Biochemist: The target is an anti-anti-sigma regulatory factor from Oscillatoriales: MTSSQAIRQPIVFQPQAGLDEATLSTIEQAVAQCDRGTLFAIDMSQVEMIDSPGLFTLVSALRTAREHGSRLAIYHLKSPVRVIFEITQLDRLFEIFDTQEAAIAAIAPELSSSNTNSDLAAA

The starting binder is a nanobody, numbered sequentially along its chain: EVQLVESGGGLVQPGGSLTLSCAASGFTFSSYLMAWYRQAPGKKRELVAFILSSGRTDYMDSVKGRFTISRDNAKNSVYLQMNSLRAEDTAVYYCAAIPRNFNNISWGQGTLVTVSS

Here is the predicted structure of the unmutated complex.
């Protein structure tokens, strides 16, 4: 039985080269199948550059997660991609972290901070 | 070579509306991400909204629901419809053009929007 607090571990996607339509579809399907308050994460360690189709994927994934009451984190941005996010200020749109652990530390406590229903997580 | 010319700024009362326009030339407009940024006195320039070459849009939370960005690729123009204006929207608004590979940002000269009673 899934717990409303089970979001302590994110559901992680690791695109292999680029952010394409298949990646977006996979994320959208996972979000639709998960409970509210789930942390989703995109590991960007294999993404060398970002372009307009890649940004479309990220924005669409972010919107999908937020509309379903969930959060989307991004981490392991390579330097060229990080510079693009900083120059464009897209880093203000996304929740960006250096590591998965940093994302969990920052977001998971917030998602479970008002634990009025959390005493049944073990059920 | 890239040229961006904003217009439509002015003085407006709280709750009012304005439409900003940006005429672009010197590049293949339809392939660029277009965006509006703003800079209030004493603050850093901040992203407001953007529109991808595909037409997909997004907005910073402070303006979502009140502002609408659009583009007309036939006229090489991008627009920002601003409704329900508030004093904190007072700023110089800049049109920005960002190429497909995101390697540069080209800026217009800006247009002043003042929201005051």
């Amino acid at each position: 039985m899934t717990s409303s607090q089970a979001i302590r571990q994110p559901i992680v996607f690791q695109p292999q080269a680029g952010l394409d339509e298949a990646t977006l579809s996979t994320i959208e399907q996972a979000v639709a199948q998960c409970d509210r308050g789930t942390l989703f994460a995109i590991d960007m360690s294999q993404v060398e550059m970002i372009d307009s189709p890649g940004l479309f994927t990220l924005v669409s994934a972010l919107r999908t997660a937020r509309e379903h009451g969930s959060r989307l984190a991004i981490y392991h941005l390579k330097s060229p991609v990080r510079v693009i996010f900083e120059i464009t200020q897209l880093d203000r749109l996304f929740e960006i972290f250096d590591t998965q652990e940093a994302a969990i530390a920052a977001i998971a406590p917030e998602l479970s901070s008002s634990n009025t229903n959390s005493d049944l997580a073990a059920a | 070579e890239v040229q961006l010319v904003e217009s439509g700024g002015g003085l407006v009362q709280p709750g009012g509306s304005l439409t900003l326009s940006c005429a672009a030339s010197g590049f293949t407009f339809s392939s660029y991400l277009m965006a509006w940024y703003r800079q209030a006195p004493g603050k850093k320039r901040e992203l407001v909204a953007f529109i991808l070459s595909s037409g997909r849009t997004d907005y910073m939370d402070s303006v979502k629901g009140r502002f609408t960005i659009s583009r007309d690729n036939a006229k090489n123009s991008v627009y920002l419809q601003m409704n329900s204006l508030r004093a904190e929207d007072t700023a110089v608004y800049y049109c920005a053009a960002i190429p497909r590979n995101f390697n540069n940002i080209s800026w217009g000269q800006g247009t002043l929007v003042t929201v005051s009673s």

Structural biologist: Nothing here is measured; both structures and outcomes are computed predictions.

Biochemist: With L52N in the binder, is the complex more or less stable?

Structural biologist: More stable, by prediction, so this becomes the parent sequence. In CDR2, leucine rests against target L55 and F56, while the polar asparagine touches only F56. Binder L33, L47 and F50 gain contacts, so the benefit may come from neighbours settling better.

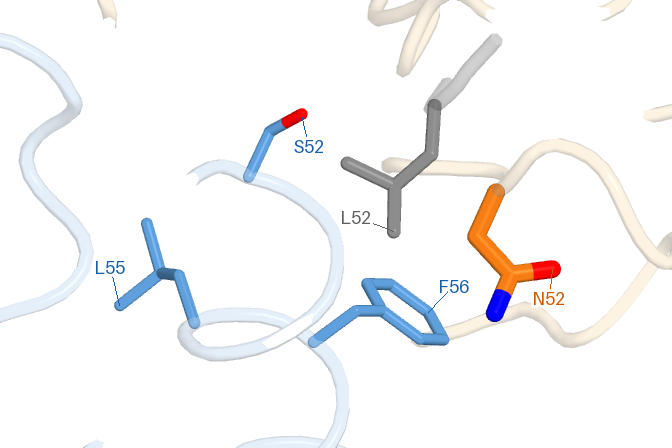
L52N beside target S52, L55 and F56, with the old side chain gray, the new one orange and target residues blue. The close-ups each come from a single predicted structure, whose polar contacts are dashed; the discussion ignores those that don't recur across predictions.

Biochemist: Would you keep or drop the mutant with L33F and D58R?

Structural biologist: Drop it; predicted binding suffers badly, and no reliable complex emerges. In the parent sequence, L33 in CDR1 touches target S52, and D58 in CDR2 touches target V59. Added bulk, or repulsion from target R63, could be responsible.

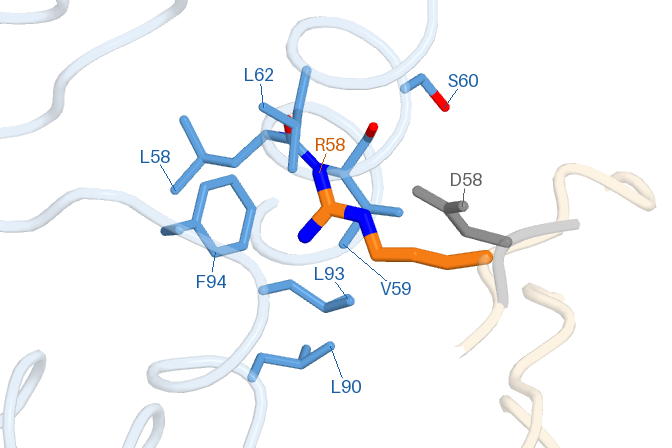
D58R overlaid on the earlier pose, near target V59, L62 and L93.

Biochemist: After N52L and R100S, does binding go down?

Structural biologist: No, it is predicted to stay about level, and the parent sequence stands. The binder shifts, and leucine regains target L55. In CDR3, serine loses arginine's salt bridge to target D51 and contact with P53, but keeps the backbone hydrogen bond to target S52, which may be why it is tolerated.

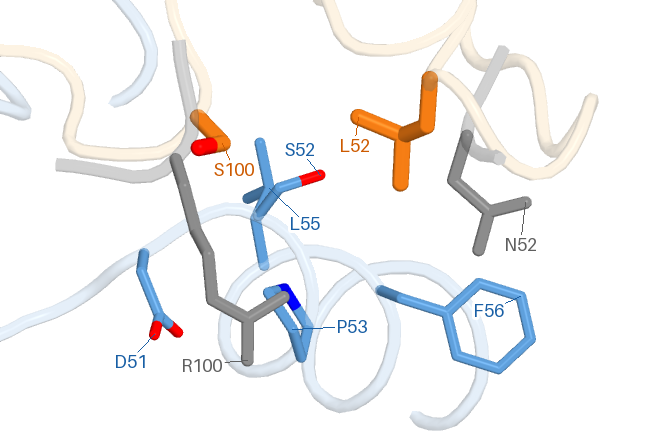
R100S and N52L with target D51, S52, P53, L55 and F56.

Biochemist: Is binding diminished with F50Y and R100S?

Structural biologist: Yes, the prediction has it diminished. In CDR2, F50 lies against target F56 and L90; tyrosine trades F56 for V59 and L93. Its hydroxyl may suit this greasy patch poorly, but serine also gives up the bridge to target D51, so the cause is unresolved.

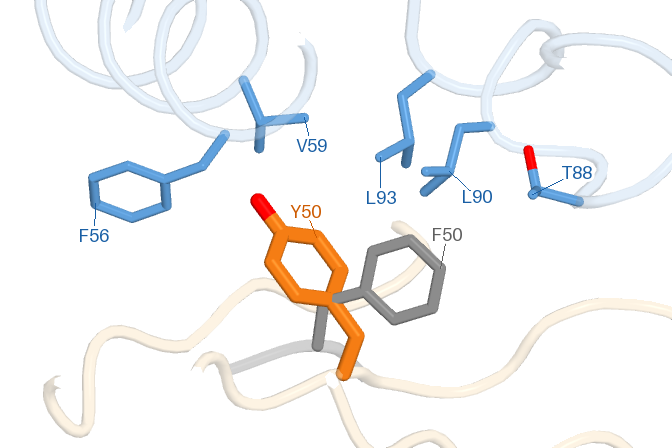
F50Y among target F56, V59, L90 and L93.

Biochemist: Do R56S and R100G make a better binder?

Structural biologist: No, a far worse one as modelled, with no dependable placement. R56 in CDR2 pairs with target E21 and leans on F56, while binder R100 pairs with target D51. Neither replacement can form those salt bridges, and glycine may loosen CDR3.

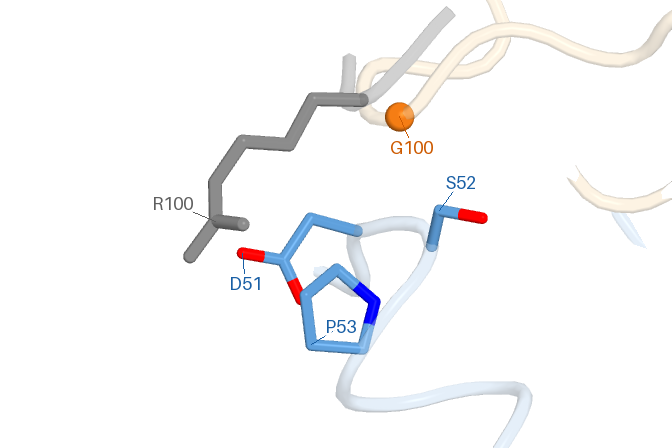
R100G beside target D51, S52 and P53.

Biochemist: Which binds more tightly, the I98E mutant or the parent sequence?

Structural biologist: The parent sequence, by a wide predicted margin; the mutant cannot be placed with confidence. I98 in CDR3 only grazes target S52, so contacts explain little. Perhaps the loop needs hydrophobic support where glutamate puts a charge.

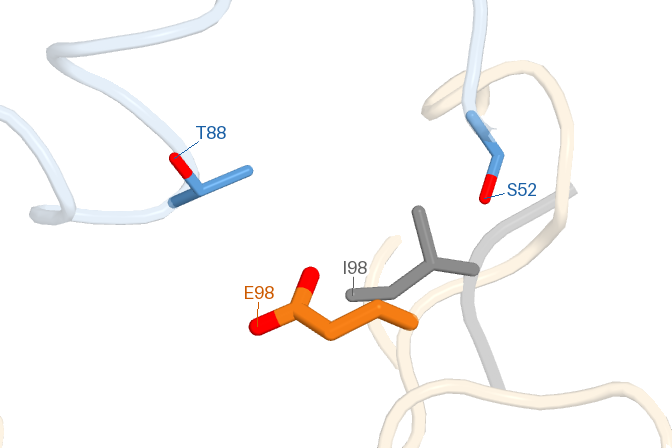
I98E with target S52 and T88.

Biochemist: Would F50N with R56I make the complex more or less stable?

Structural biologist: Much less stable in the prediction, with no convincing arrangement. The binder loses the ring that meets target F56 and L90, and the charge that pairs with target E21. A small amide is probably poor cover for that hydrophobic surface, though either mutation could matter.

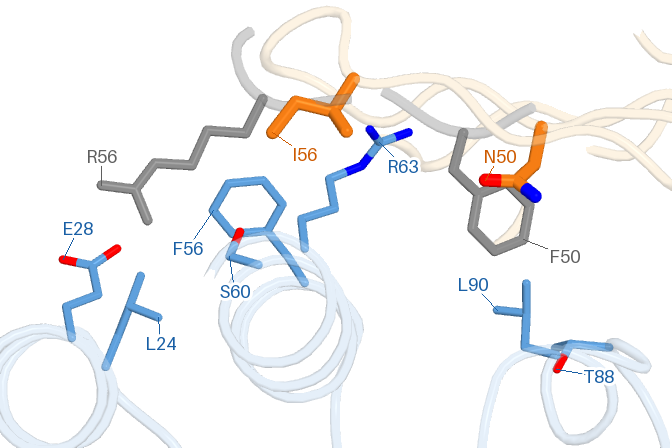
R56I and F50N near target F56, S60, R63 and L90.

Biochemist: Keep or drop T57E with I98T?

Structural biologist: Drop it; computed binding suffers, and the binder's position is uncertain. T57 in CDR2 bonds to target R63 through its backbone, which glutamate could also do, and binder I98 hardly reaches the target. The contacts leave this unexplained.

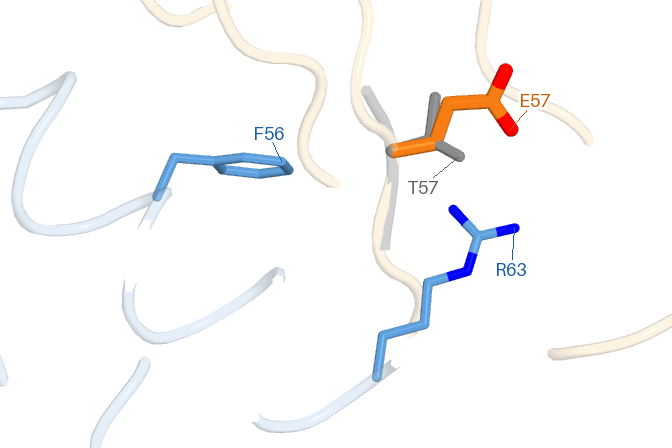
T57E overlaid on the earlier pose, beside target F56 and R63.

Biochemist: Does binding fall after R100D and F102Y?

Structural biologist: Yes, it is predicted to fall steeply, leaving no trustworthy complex. Aspartate puts a negative charge where arginine pairs with target D51. F102 in CDR3 nestles among target I50, D51, S52, L55, I84 and T88, where an added hydroxyl may not fit. Either could do the damage.

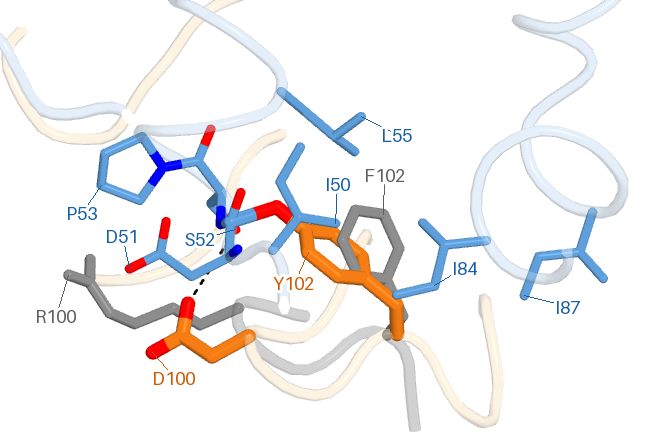
F102Y and R100D with target I50, D51, P53, L55 and I84.

Biochemist: Does D58Y diminish binding?

Structural biologist: Yes, as modelled. Aspartate touches target V59, whereas tyrosine also reaches F56, R63 and L93. However, binder L47 loses target L90, and binder R56 loses its bridge to target E21. The larger ring may gain its contacts at its neighbours' expense.

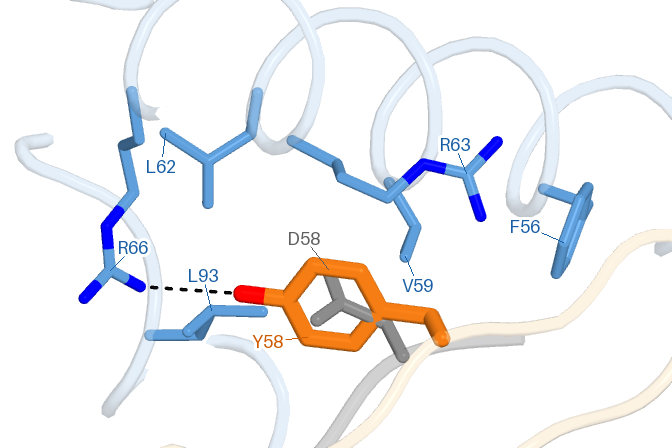
D58Y against target F56, V59, R63 and L93.

Biochemist: Is the binder better with R56Y and F102L?

Structural biologist: Yes, predicted binding improves, and both enter the parent sequence. Tyrosine gives up the bridge to target E21 but lies across F56, V59 and R63, hydrogen-bonding to R63. Leucine keeps phenylalanine's contacts except target T88, which binder I105 picks up. Both plausibly suit these largely hydrophobic surfaces, but their contributions cannot be separated.

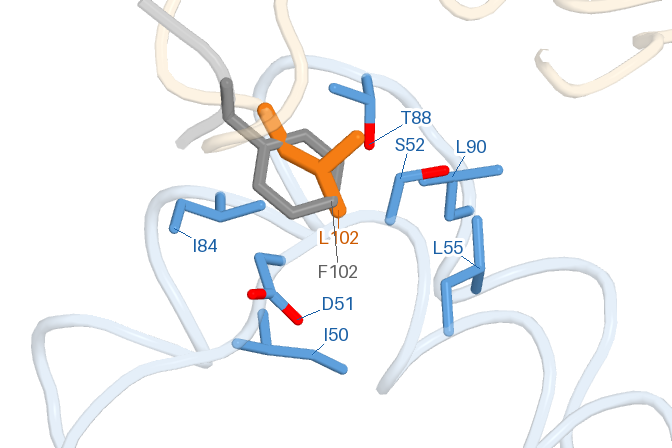
F102L among target I50, L55, I84 and T88.

Biochemist: Compare the mutant carrying F50A and R100M with the parent sequence: which binds more tightly?

Structural biologist: The parent sequence is expected to, by far; the mutant finds no clear docking position. F50 here meets target L55, L90 and L93, and alanine probably leaves a hollow. Methionine might also disturb the loop where binder R100 meets target S52 and P53.

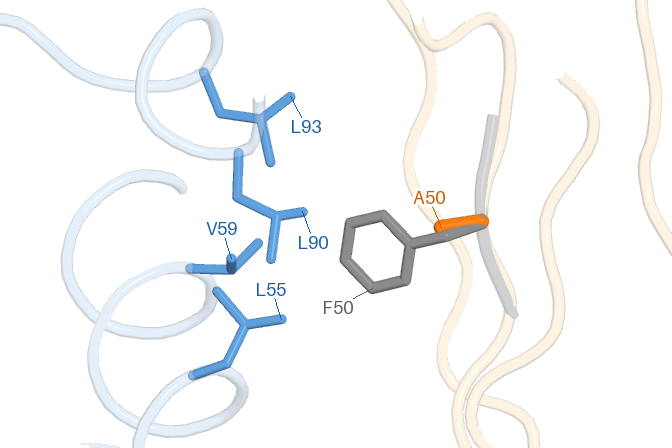
F50A overlaid on the earlier pose, with target L55, V59, L90 and L93.

Biochemist: With R100T alone, is the complex more or less stable?

Structural biologist: Far less stable, by prediction, and its geometry is uncertain. Arginine touches target P53 and bonds backbone to backbone with S52. Since serine preserves that bond in earlier mutants, threonine's branching may distort the loop, or this parent sequence may depend more on arginine.

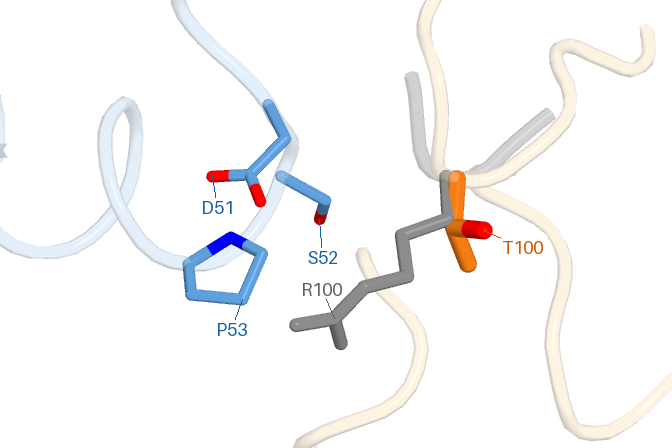
R100T overlaid on the earlier pose, beside target D51, S52 and P53.

Biochemist: Would you keep S31T with Y56E?

Structural biologist: Keep it; modelled binding improves, making this the parent sequence. Position 31 in CDR1 has no consistent target contact either way. Glutamate retains only target F56, but binder L33 gains F56 too, and binder F50 gains target F56 and V59. That repacking may help, as may negative charge near target R63, although no salt bridge to it appears. Neither mutation is isolated.

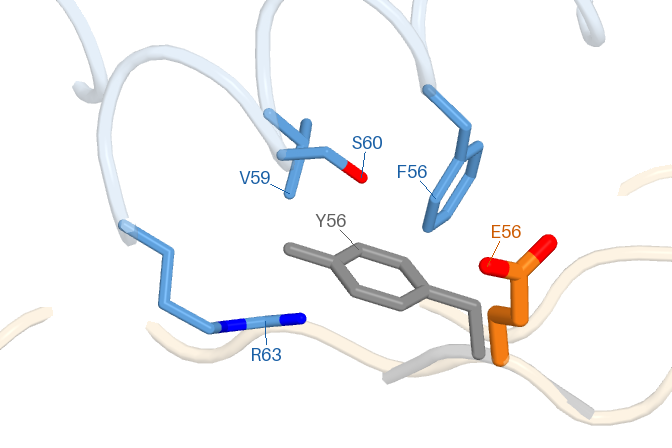
Y56E with target F56, V59, S60 and R63.

Biochemist: After D58A, does binding go down?

Structural biologist: No, it stays about level in the prediction, and the parent sequence retains D58. Alanine touches target V59 just as aspartate does, suggesting that the charge is dispensable here.

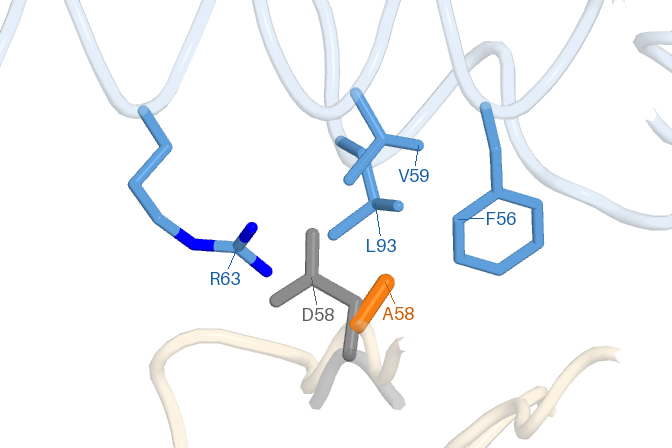
D58A near target V59, R63 and L93.

Biochemist: Is binding diminished with D58M and I105S?

Structural biologist: Yes, predicted binding is greatly diminished. Methionine extends from target V59 to L62, R63 and L93, but in CDR3, serine loses isoleucine's hold on target I87 and T88. Losing that packing is a plausible cause, though bulk at binder position 58 may also hurt.

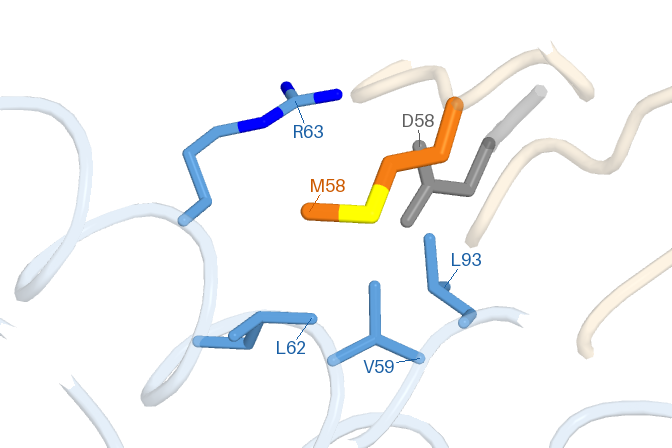
D58M against target V59, L62, R63 and L93.

Biochemist: Do E56R and L102F improve the binder?

Structural biologist: No, restoring these starting residues is predicted to be far worse. Arginine keeps target F56 and adds a hydrogen bond to S60, but brings positive charge toward target R63. Phenylalanine regains target T88 while binder I105 loses it. Repulsion or crowding could outweigh the added contacts.

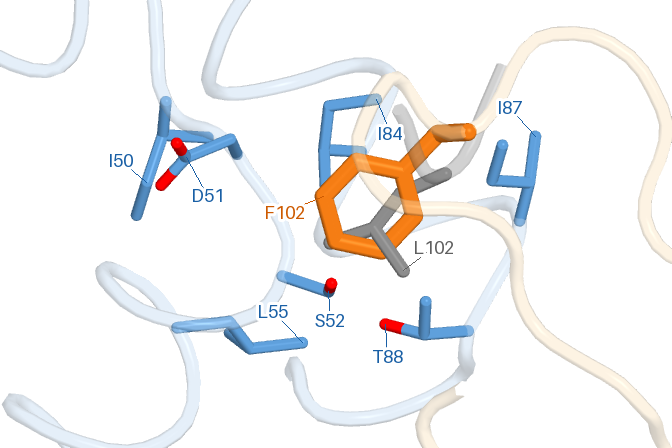
L102F among target I50, L55, I84 and T88.

Biochemist: Which holds the target more tightly, F50L with D58Y or the parent sequence?

Structural biologist: The parent sequence, by a large computed margin. Leucine keeps target F56 and V59 but loses L90 and L93. Tyrosine adds target R63, L93 and a hydrogen bond to R66, yet framework L47 and M60 lose their packing against target Q89 and R92. The pair may unseat that edge of the interface.

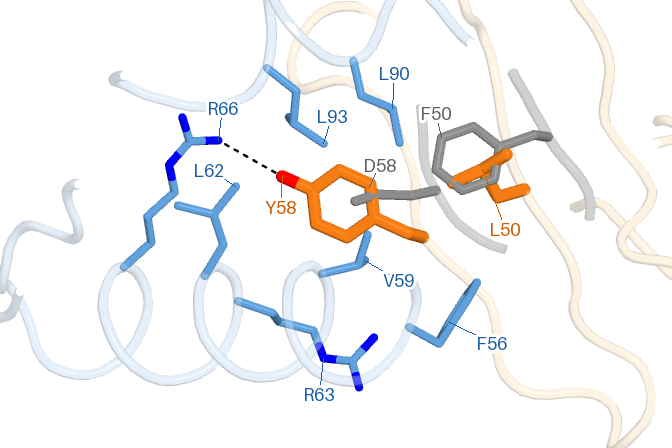
D58Y and F50L with target F56, V59, R66, L90 and L93.

Biochemist: Would F50Q with I98L leave the complex more or less stable?

Structural biologist: Much less stable, as modelled. Glutamine keeps only target F56, losing V59, L90 and L93, while binder position 98 still just brushes the target. Binder D58 gains a salt bridge to target R63, but backbone bonds to target Q89 and R63 disappear. Lost hydrophobic cover seems likely to matter, though I98L may contribute.

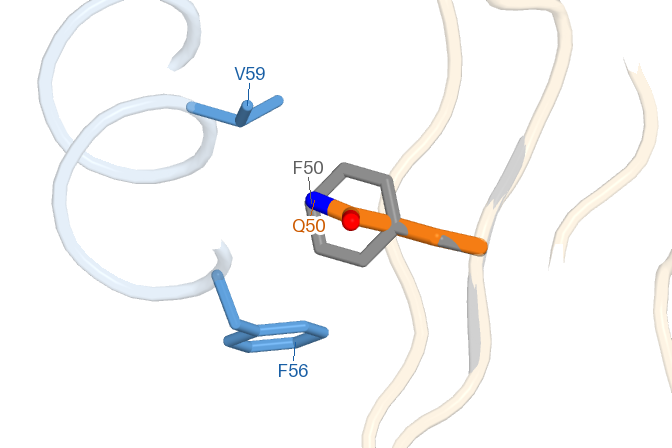
F50Q beside target F56 and V59, with the old binder overlaid on the new pose.

Biochemist: Which design is best overall?

Structural biologist: The one carrying S31T, L52N, R56E and F102L, predicted to bind far better than the start, with a confidently modelled interface: EVQLVESGGGLVQPGGSLTLSCAASGFTFSTYLMAWYRQAPGKKRELVAFINSSGETDYMDSVKGRFTISRDNAKNSVYLQMNSLRAEDTAVYYCAAIPRNLNNISWGQGTLVTVSS

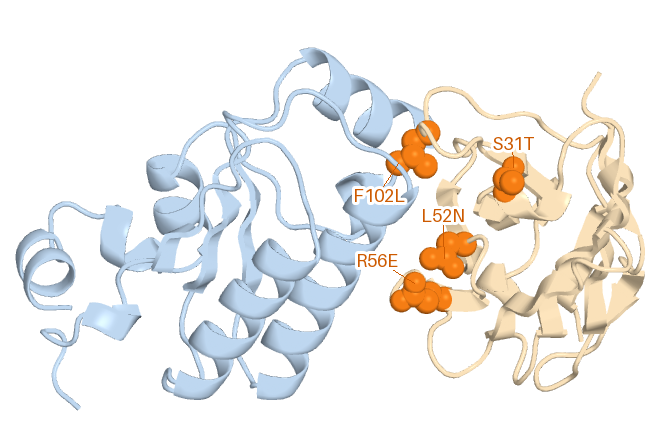
The final complex, with the target pale blue, the binder pale orange and side chains that differ from the start as orange spheres.

Biochemist: What does this target want from a binder?

Structural biologist: The predictions favor hydrophobic cover for its helices: binder F50 against target F56, V59, L90 and L93; binder L102 beside target I50, L55 and I84; and binder I105 on target I87 and T88. Framework Y37, R45 and L47 add hydrogen bonds to target T88 and Q89, and binder R100 meets the backbone of target S52. Around this core, the favored binder has polar N52, acidic E56, isoleucine at 98 and a small residue at 58, either aspartate or alanine.

In the binder, the predictions argue against glutamate at 98, threonine at 100 and tyrosine at 58. Every mutant replacing F50 or I105 also fares worse, though always with a second mutation. Extra contacts at one position appear to be worth little if the surrounding packing is lost.